A binder for this site had to cover exposed aromatic and aliphatic side chains on a group of helices while also satisfying the backbone hydrogen-bonding groups of a neighbouring strand. The target was an NAD-dependent epimerase/dehydratase domain-containing protein from a Methanosarcinales archaeon, and the binder was a 91-residue minibinder. All structures and binding outcomes here came from computer prediction, with nothing measured at the bench.

Target sequence: MNNYFQGAYKGKRILITGHTGFKGSWLSLWLKEIGADIIGYALEPPTKPNLFEALSLGEKITHIIGDVRNEEHLLSVFEKYKP

Starting binder: DDQYNKDIDEILDKLEDKMKKALKGIMDKKEIKKHFKDLKKAFKSKDEDKIEKAFVKFENAFTGEPGDGKNHKFFRDYILKPARALFSFNN

Backbone model:
């Protein structure tokens, strides 16, 4: 259970930009369930309904509202979480 | 190989259960089960094209629109192989 894929992802910190979209939400849940620590950085979910809110991902991962075009903010996230 | 197949089954079963709860009223449970059956087969085959097609089909069912199918690199790099990552998605 705790060593999915020989523990390849366990304890890895992974930054996902766009985690509030369908693809990002699906991947975030998948990687979290196999043991990764997920940091999401994105604008608010783009649609209603959206998978991000349906899965309550904001309660399960580190969720940061931000715009990737804001280079200073994104750099601060890299400095803080060191993915 | 046998451990990989077991890991695929266990992880996708967990994801299926979470998806059934999360998509209640949005997508039928039988439809979700069929998508996850296809995903299991695809991941066990390790065929990137089959994996991409199964995922795109699931995404299209959720969004109600045809997908573009351009996500197999992301699945290879983060699902099939360990990778240090910064992801960026066009959604």
């Amino acid at each position: 259970m705790n060593n999915y894929f020989q523990g390849a992802y366990k304890g890895k910190r992974i930054l996902i930009t766009g985690h509030t979209g369908f693809k990002g939400s699906w991947l975030s849940l998948w990687l979290k369930e196999i043991g990764a620590d997920i940091i999401g950085y994105a604008l608010e979910p783009p649609t209603k309904p959206n998978l991000f809110e349906a899965l309550s991902l904001g309660e399960k991962i580190t969720h940061i509202i931000g715009d990737v075009r804001n280079e200073e903010h994104l750099l601060s996230v890299f400095e803080k979480y060191k993915p | 190989d046998d451990q990989y197949n077991k890991d695929i089954d266990e992880i996708l079963d967990k994801l299926e259960d979470k998806m059934k709860k999360a998509l209640k009223g949005i997508m039928d449970k039988k439809e979700i089960k069929k998508h996850f059956k296809d995903l299991k087969k695809a991941f066990k085959s390790k065929d990137e094209d089959k994996i991409e097609k199964a995922f795109v089909k699931f995404e299209n069912a959720f969004t109600g629109e045809p997908g573009d199918g351009k996500n197999h690199k992301f699945f290879r790099d983060y699902i099939l192989k360990p990778a240090r990552a910064l992801f960026s998605f066009n959604n």

Each variant was built on the baseline, the best design up to that point, which at first was the starting binder.

The first variant combined D7E, H72R and P82I. In the binder, Asp7 of helix 1 lay against target Tyr4 and Phe5, His72 had no steady partner, and loop residue Pro82 touched target Ala8. The changes weakened predicted binding. Glu7 kept the aspartate's contacts, Arg72 grazed target Lys23, and Ile82 reached target Leu27, Trp30 and Leu31. The binder shifted and its Ile11 and Leu12 left Trp30, so the new packing may have come at the expense of the old.

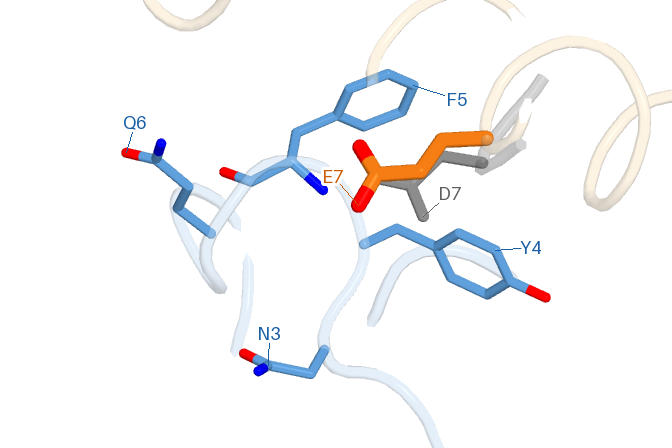
D7E beside target Tyr4 and Phe5, with the old side chain gray, the new one orange and target residues blue. Each close-up shows one of several predicted models, with close polar atoms joined by dashes; the text goes by what most predictions agree on, which may be fewer bonds.

A22L and F43L altered binder Ala22, which sat in helix 1 against target Ala54 and Leu55, and Phe43, which met target Trp30 from helix 2. With both installed, the design was predicted to be an inferior binder. Leu43 still touched Trp30, but Leu22 kept only Leu55, and binder Met19 lost target Leu51. A larger residue at 22 may have propped helix 1 away from the surface.

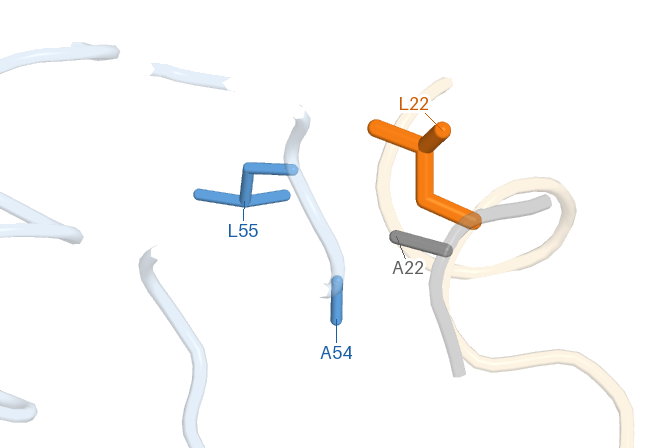
A22L with target Ala54 and Leu55.

M19A and F62I trimmed two hydrophobic binder residues: Met19, on target Trp26 and Leu51, and Phe62 of helix 3, on target Phe22, Asn50 and Leu51. As a result, predicted affinity decreased sharply. No reliable bound arrangement emerged. Shrinking both side chains around Leu51 plausibly left that patch poorly covered.

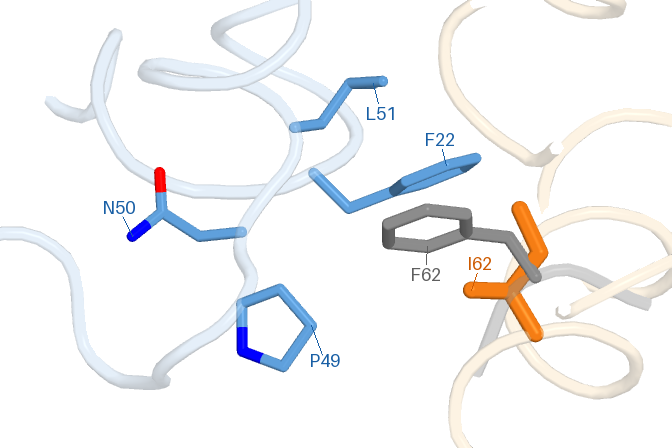
F62I with target Phe22, Pro49, Asn50 and Leu51.

Next came K18R, L23Y and N90T. Binder Lys18 formed a salt bridge with target Glu33, Leu23 brushed target Leu51 and Ala54, and Asn90 had no lasting contact. The computed affinity was compromised. Arg18 kept the salt bridge and Tyr23 settled onto Leu51 and Ala54, but the binder moved, and its Leu15, Met19 and Ala22 each lost a contact. The bulkier tyrosine may have displaced helix 1.

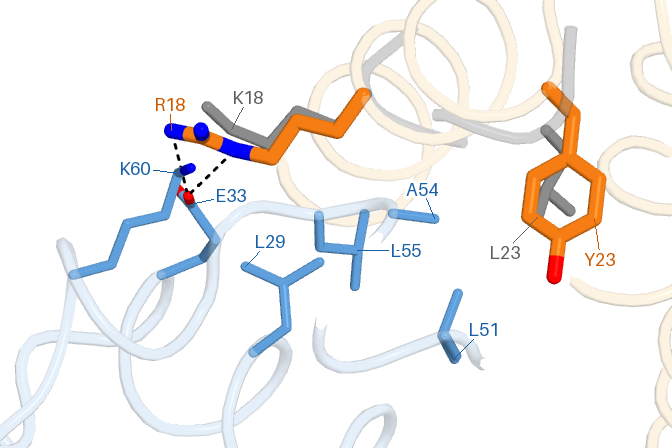
K18R and L23Y with target Leu29, Glu33, Leu51 and Ala54.

A22T and E59W changed the binder alanine beside target Ala54 and Leu55, and Glu59 of helix 3, which lay on target Phe22 and paired with the charge of Lys23. Given these changes, predicted binding dropped steeply. The complex could not be placed with confidence. Tryptophan could not supply the salt bridge, and either new side chain may have crowded the interface.

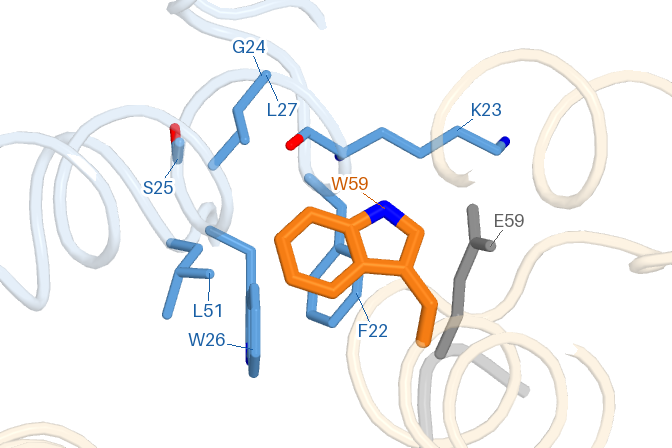
E59W overlaid on the baseline pose, near target Phe22, Lys23 and Trp26.

G67K and F74Y involved binder Gly67, a loop residue without a steady contact, and Phe74 of helix 4, which rested on target Leu27. The pair left predicted binding essentially unchanged. Lys67 found no partner and Tyr74 only skimmed target Lys23. In a shifted pose, binder Phe43 gained target Trp26 while Ile79 lost Trp30, and such trades apparently balanced out.

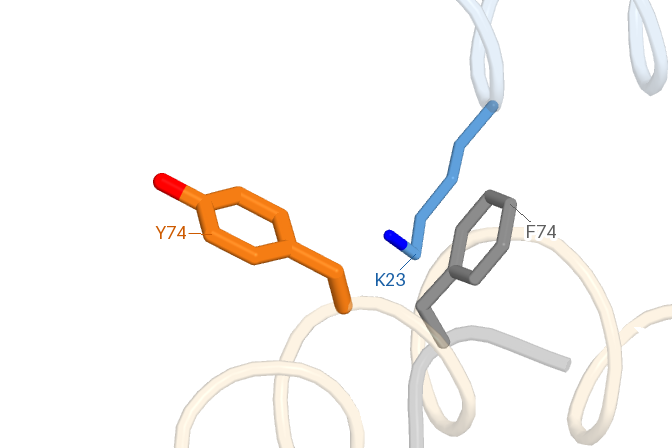
F74Y near target Lys23, with the old binder overlaid on the new pose.

E10G, K81V, P82W and F89T were made together. Binder Glu10 hydrogen-bonded to target Tyr4, the Lys81 backbone bonded to target Tyr9, and Pro82 touched Ala8. Phe89, in the binder's strand, lay on target Ile16, Lys23, Gly24 and Leu27. The variant was modelled as a roughly equivalent binder. The pose moved, and positions 10, 81 and 89 lost most or all contact, while Trp82 spread over target Tyr9, Leu27, Trp30 and Leu31. The large indole may have offset those losses.

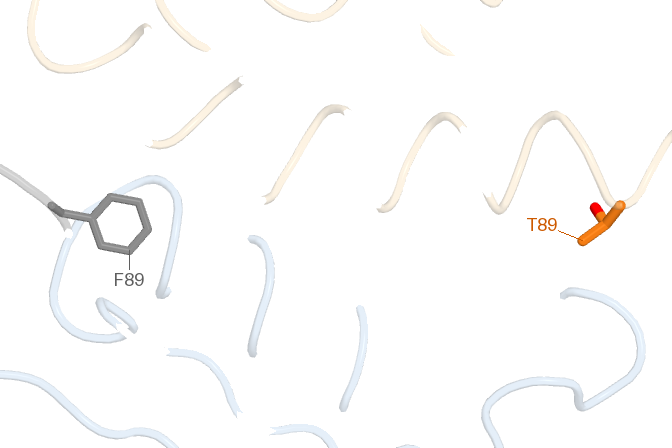
F89T, with the old binder overlaid on the new pose and no target residue close enough to draw.

T63D and P66Y replaced binder Thr63, in helix 3, and Pro66, in the following loop, neither of which steadily touched the target. Predicted affinity decreased. The new residues made no stable contact either, yet the binder shifted and its Asn71, Tyr78 and Ile79 lost interactions. Local contacts did not explain this, though removing a proline can loosen a loop.

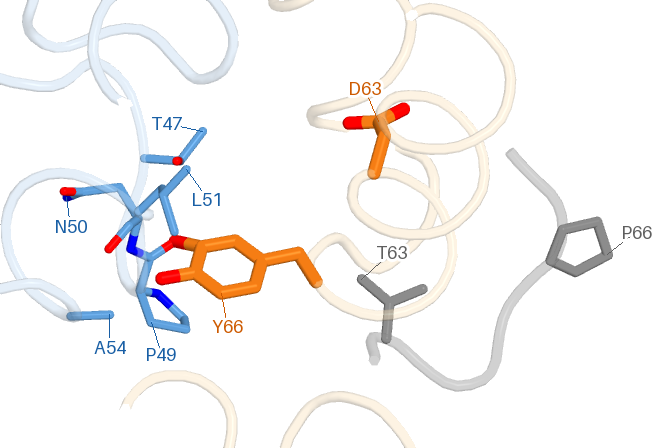
T63D and P66Y near target Pro49, Asn50 and Leu51, with the old binder overlaid on the new pose.

L86V and F87I lay in the binder's strand. Leu86 touched target Leu15 and Phe78, while Phe87 rested on target Ile16 and Leu27 and paired its backbone with Leu15 and Thr17. The computed affinity was improved, and this variant became the baseline. Val86 kept the leucine's partners, and Ile87 preserved the backbone pairing while packing against target Ile14 and Leu27. Valine and isoleucine are β-branched and favor extended backbones, so they may have steadied the strand.

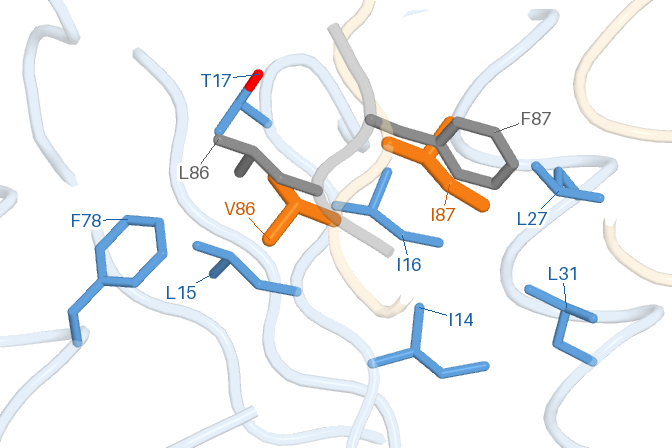
L86V and F87I with target Ile14, Leu15, Thr17, Leu27 and Phe78.

H72F, Y78A and A85K followed. Binder His72 had no steady partner, Tyr78 bonded to target Tyr9 through its backbone, and Ala85 touched target Pro83 and paired its backbone with Leu15. Predicted binding rose, and all three changes were carried forward. Ala78 kept the backbone bond and touched target Leu27, while Phe72 grazed Lys23. Lys85 retained the alanine's contacts, though it sat near the like charge of target Lys12. Losing the tyrosine's bulk may have helped helix 4 settle, but the contacts gave no clear explanation.

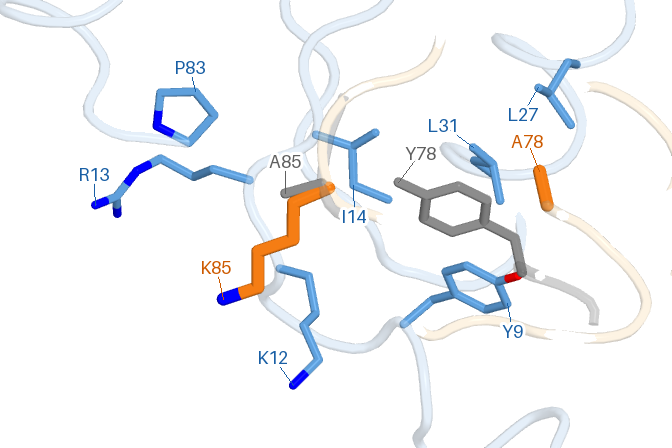
Y78A and A85K with target Tyr9, Lys12, Leu27 and Pro83.

A22M and P82I enlarged binder Ala22, still on target Ala54 and Leu55, and Pro82, now on target Ala8 and Tyr9. They greatly weakened predicted binding. Met22 reached target Leu55 and Lys60, and Ile82 met Phe5, Tyr9, Trp30 and Leu31. The pose shifted, pulling binder Met19 off target Leu51 and Phe55 off target Phe22. Crowding at 22 was a plausible cause, since the still larger Trp82 had been tolerated in an earlier variant.

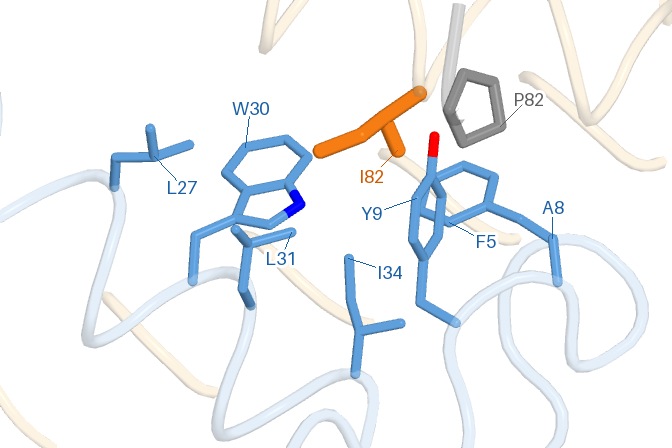
P82I with target Phe5, Tyr9, Trp30 and Leu31.

I79L and P82G changed binder Ile79, which lay on target Leu27 and Trp30, and the same proline beside Ala8 and Tyr9. With these installed, the binder was predicted to be about equivalent, and the baseline stood. Leu79 kept its predecessor's partners and added target Trp26, while Gly82 exchanged packing for a backbone bond to Tyr9. The proline ring therefore seemed dispensable in this setting.

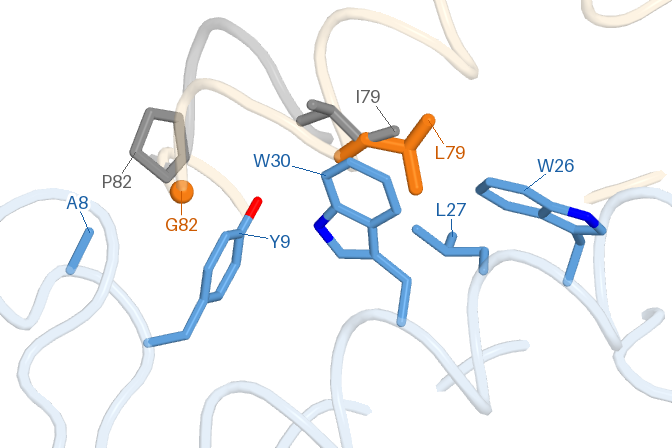
I79L and P82G with target Ala8, Tyr9, Trp26, Leu27 and Trp30.

The next variant carried F36Y, E59Q, L80F and F89V. Binder Phe36 touched target Trp26, Glu59 held its salt bridge to Lys23, and Leu80 had no steady contact. Phe89 covered target Ile16, Gly18, Lys23, Gly24 and Leu27 and paired its backbone with Thr17. Predicted affinity increased, making this the baseline. Tyr36 hydrogen-bonded to Trp26, Gln59 replaced the salt bridge with a hydrogen bond, and Phe80 brushed target Tyr9. Val89 kept the backbone pairing and touched Lys23 and Gly24. The added hydroxyl and another strand-favoring residue may both have helped, although neither was tested alone.

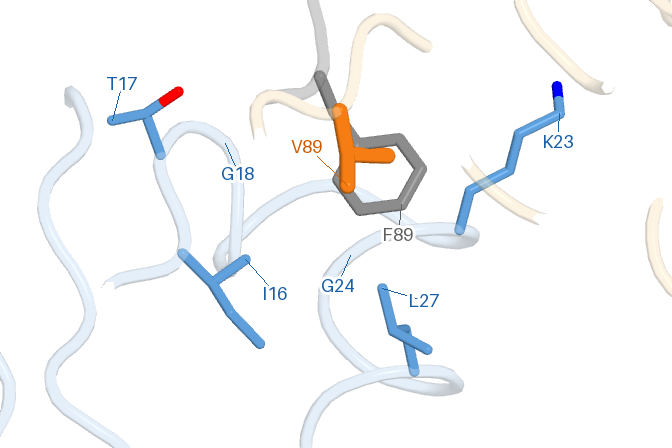
F89V with target Thr17, Lys23 and Gly24.

F62W and V89N altered binder Phe62, on target Phe22, Pro49, Asn50 and Leu51, and the newly introduced Val89, on target Lys23 and Gly24. The computed affinity was severely compromised. Trp62 lost Leu51, and Asn89 kept the backbone pairing but turned to target Gly18. Binder Gln59 also lost its bond to Lys23. The indole may have fitted the patch poorly, and asparagine is a weaker strand former than valine.

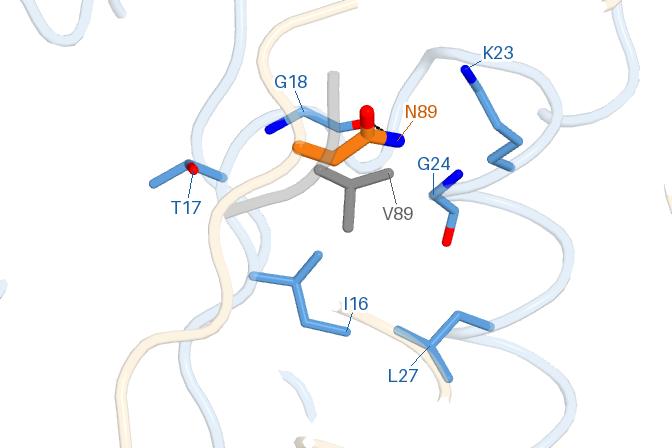
V89N with target Thr17, Gly18, Lys23 and Gly24.

Y4R, I8V, F55E and F75Y were combined. Binder Tyr4 and Ile8 lay on target Phe5, binder Phe55 covered target Phe22, Lys23 and Trp26, and Phe75 rested on Trp26 and Leu27. Predicted binding dropped heavily. Arg4 and Val8 still touched Phe5, and Tyr75 added a bond to the Lys23 backbone, but Glu55 hardly reached Trp26. The hydrogen bonds from binder Tyr36 and Gln59 disappeared. Putting a carboxylate in place of a ring among aromatic neighbours was the likeliest cause.

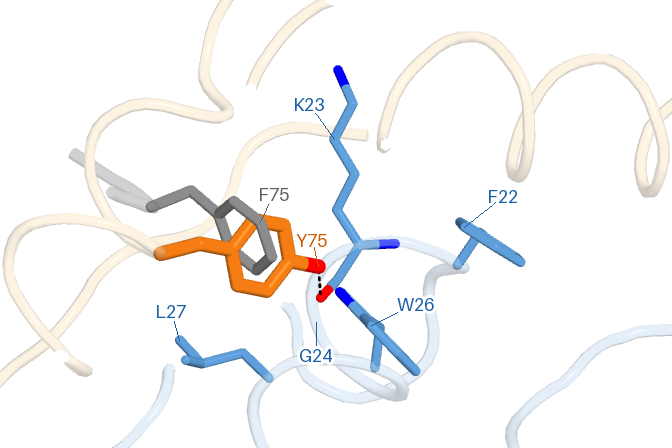
F75Y with target Lys23, Trp26 and Leu27.

A22I, F43H, F58M and F62Q changed the binder alanine facing target Ala54 and Leu55, along with three binder phenylalanines. Phe43 lay on target Trp26 and Trp30, Phe58 on Phe22, and Phe62 on the patch from Phe22 to Leu51. The changes strongly weakened predicted binding. No trustworthy complex was obtained, probably because so much aromatic packing was removed while position 22 grew.

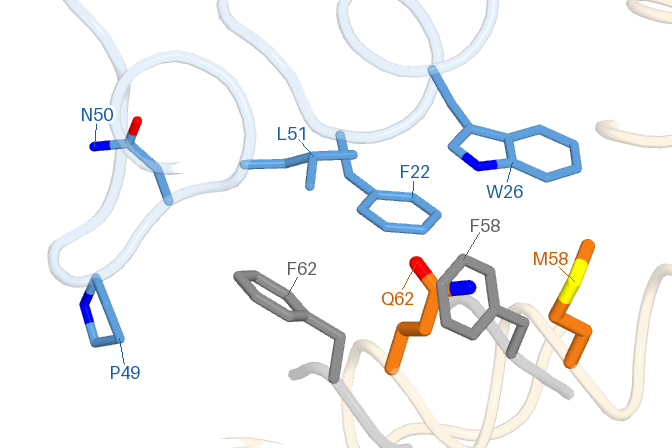
F58M and F62Q with target Phe22, Trp26, Pro49 and Leu51.

The best design carried F36Y, E59Q, H72F, Y78A, L80F, A85K, L86V, F87I and F89V. It was predicted to bind far better than the start, with a confidently modelled interface.

Final binder: DDQYNKDIDEILDKLEDKMKKALKGIMDKKEIKKHYKDLKKAFKSKDEDKIEKAFVKFQNAFTGEPGDGKNFKFFRDAIFKPARKVISVNN

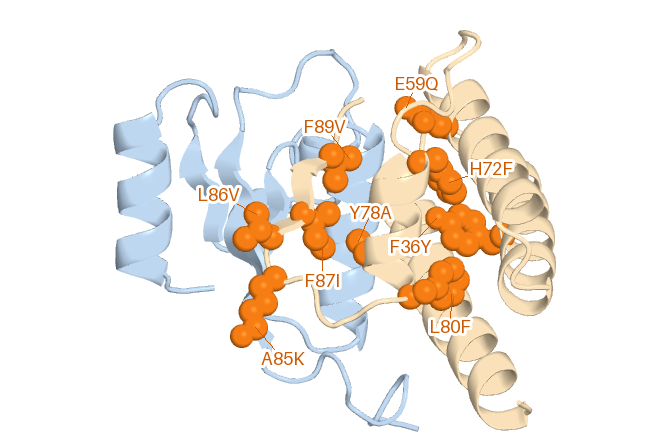
The final complex, with the target pale blue, the binder pale orange and side chains that differ from the start as orange spheres.

Because changes always came in groups, the lessons for single positions remained inferences. The predictions favored a binder strand paired with target Leu15 and Thr17, with β-branched hydrophobic residues at 86, 87 and 89. They favored broad nonpolar cover of the target's helices: binder Ile11, Leu12, Leu15, Phe43, Phe75 and Ile79 around Trp26, Leu27 and Trp30, and binder Met19, Phe55, Phe58 and Phe62 around Phe22 and Leu51. Polar partners were kept at binder Lys18 for target Glu33, Tyr36 for Trp26, Gln59 for Lys23, and Glu10 and Lys14 for Tyr4.

Every variant that enlarged binder Ala22 or replaced Phe62 fared worse, so the predictions favored a small side chain against target Ala54 and Leu55 and a phenyl ring beside Leu51. They also argued against a charge at binder position 55, asparagine at 89, and added bulk that won local contacts while moving helix 1 off the target.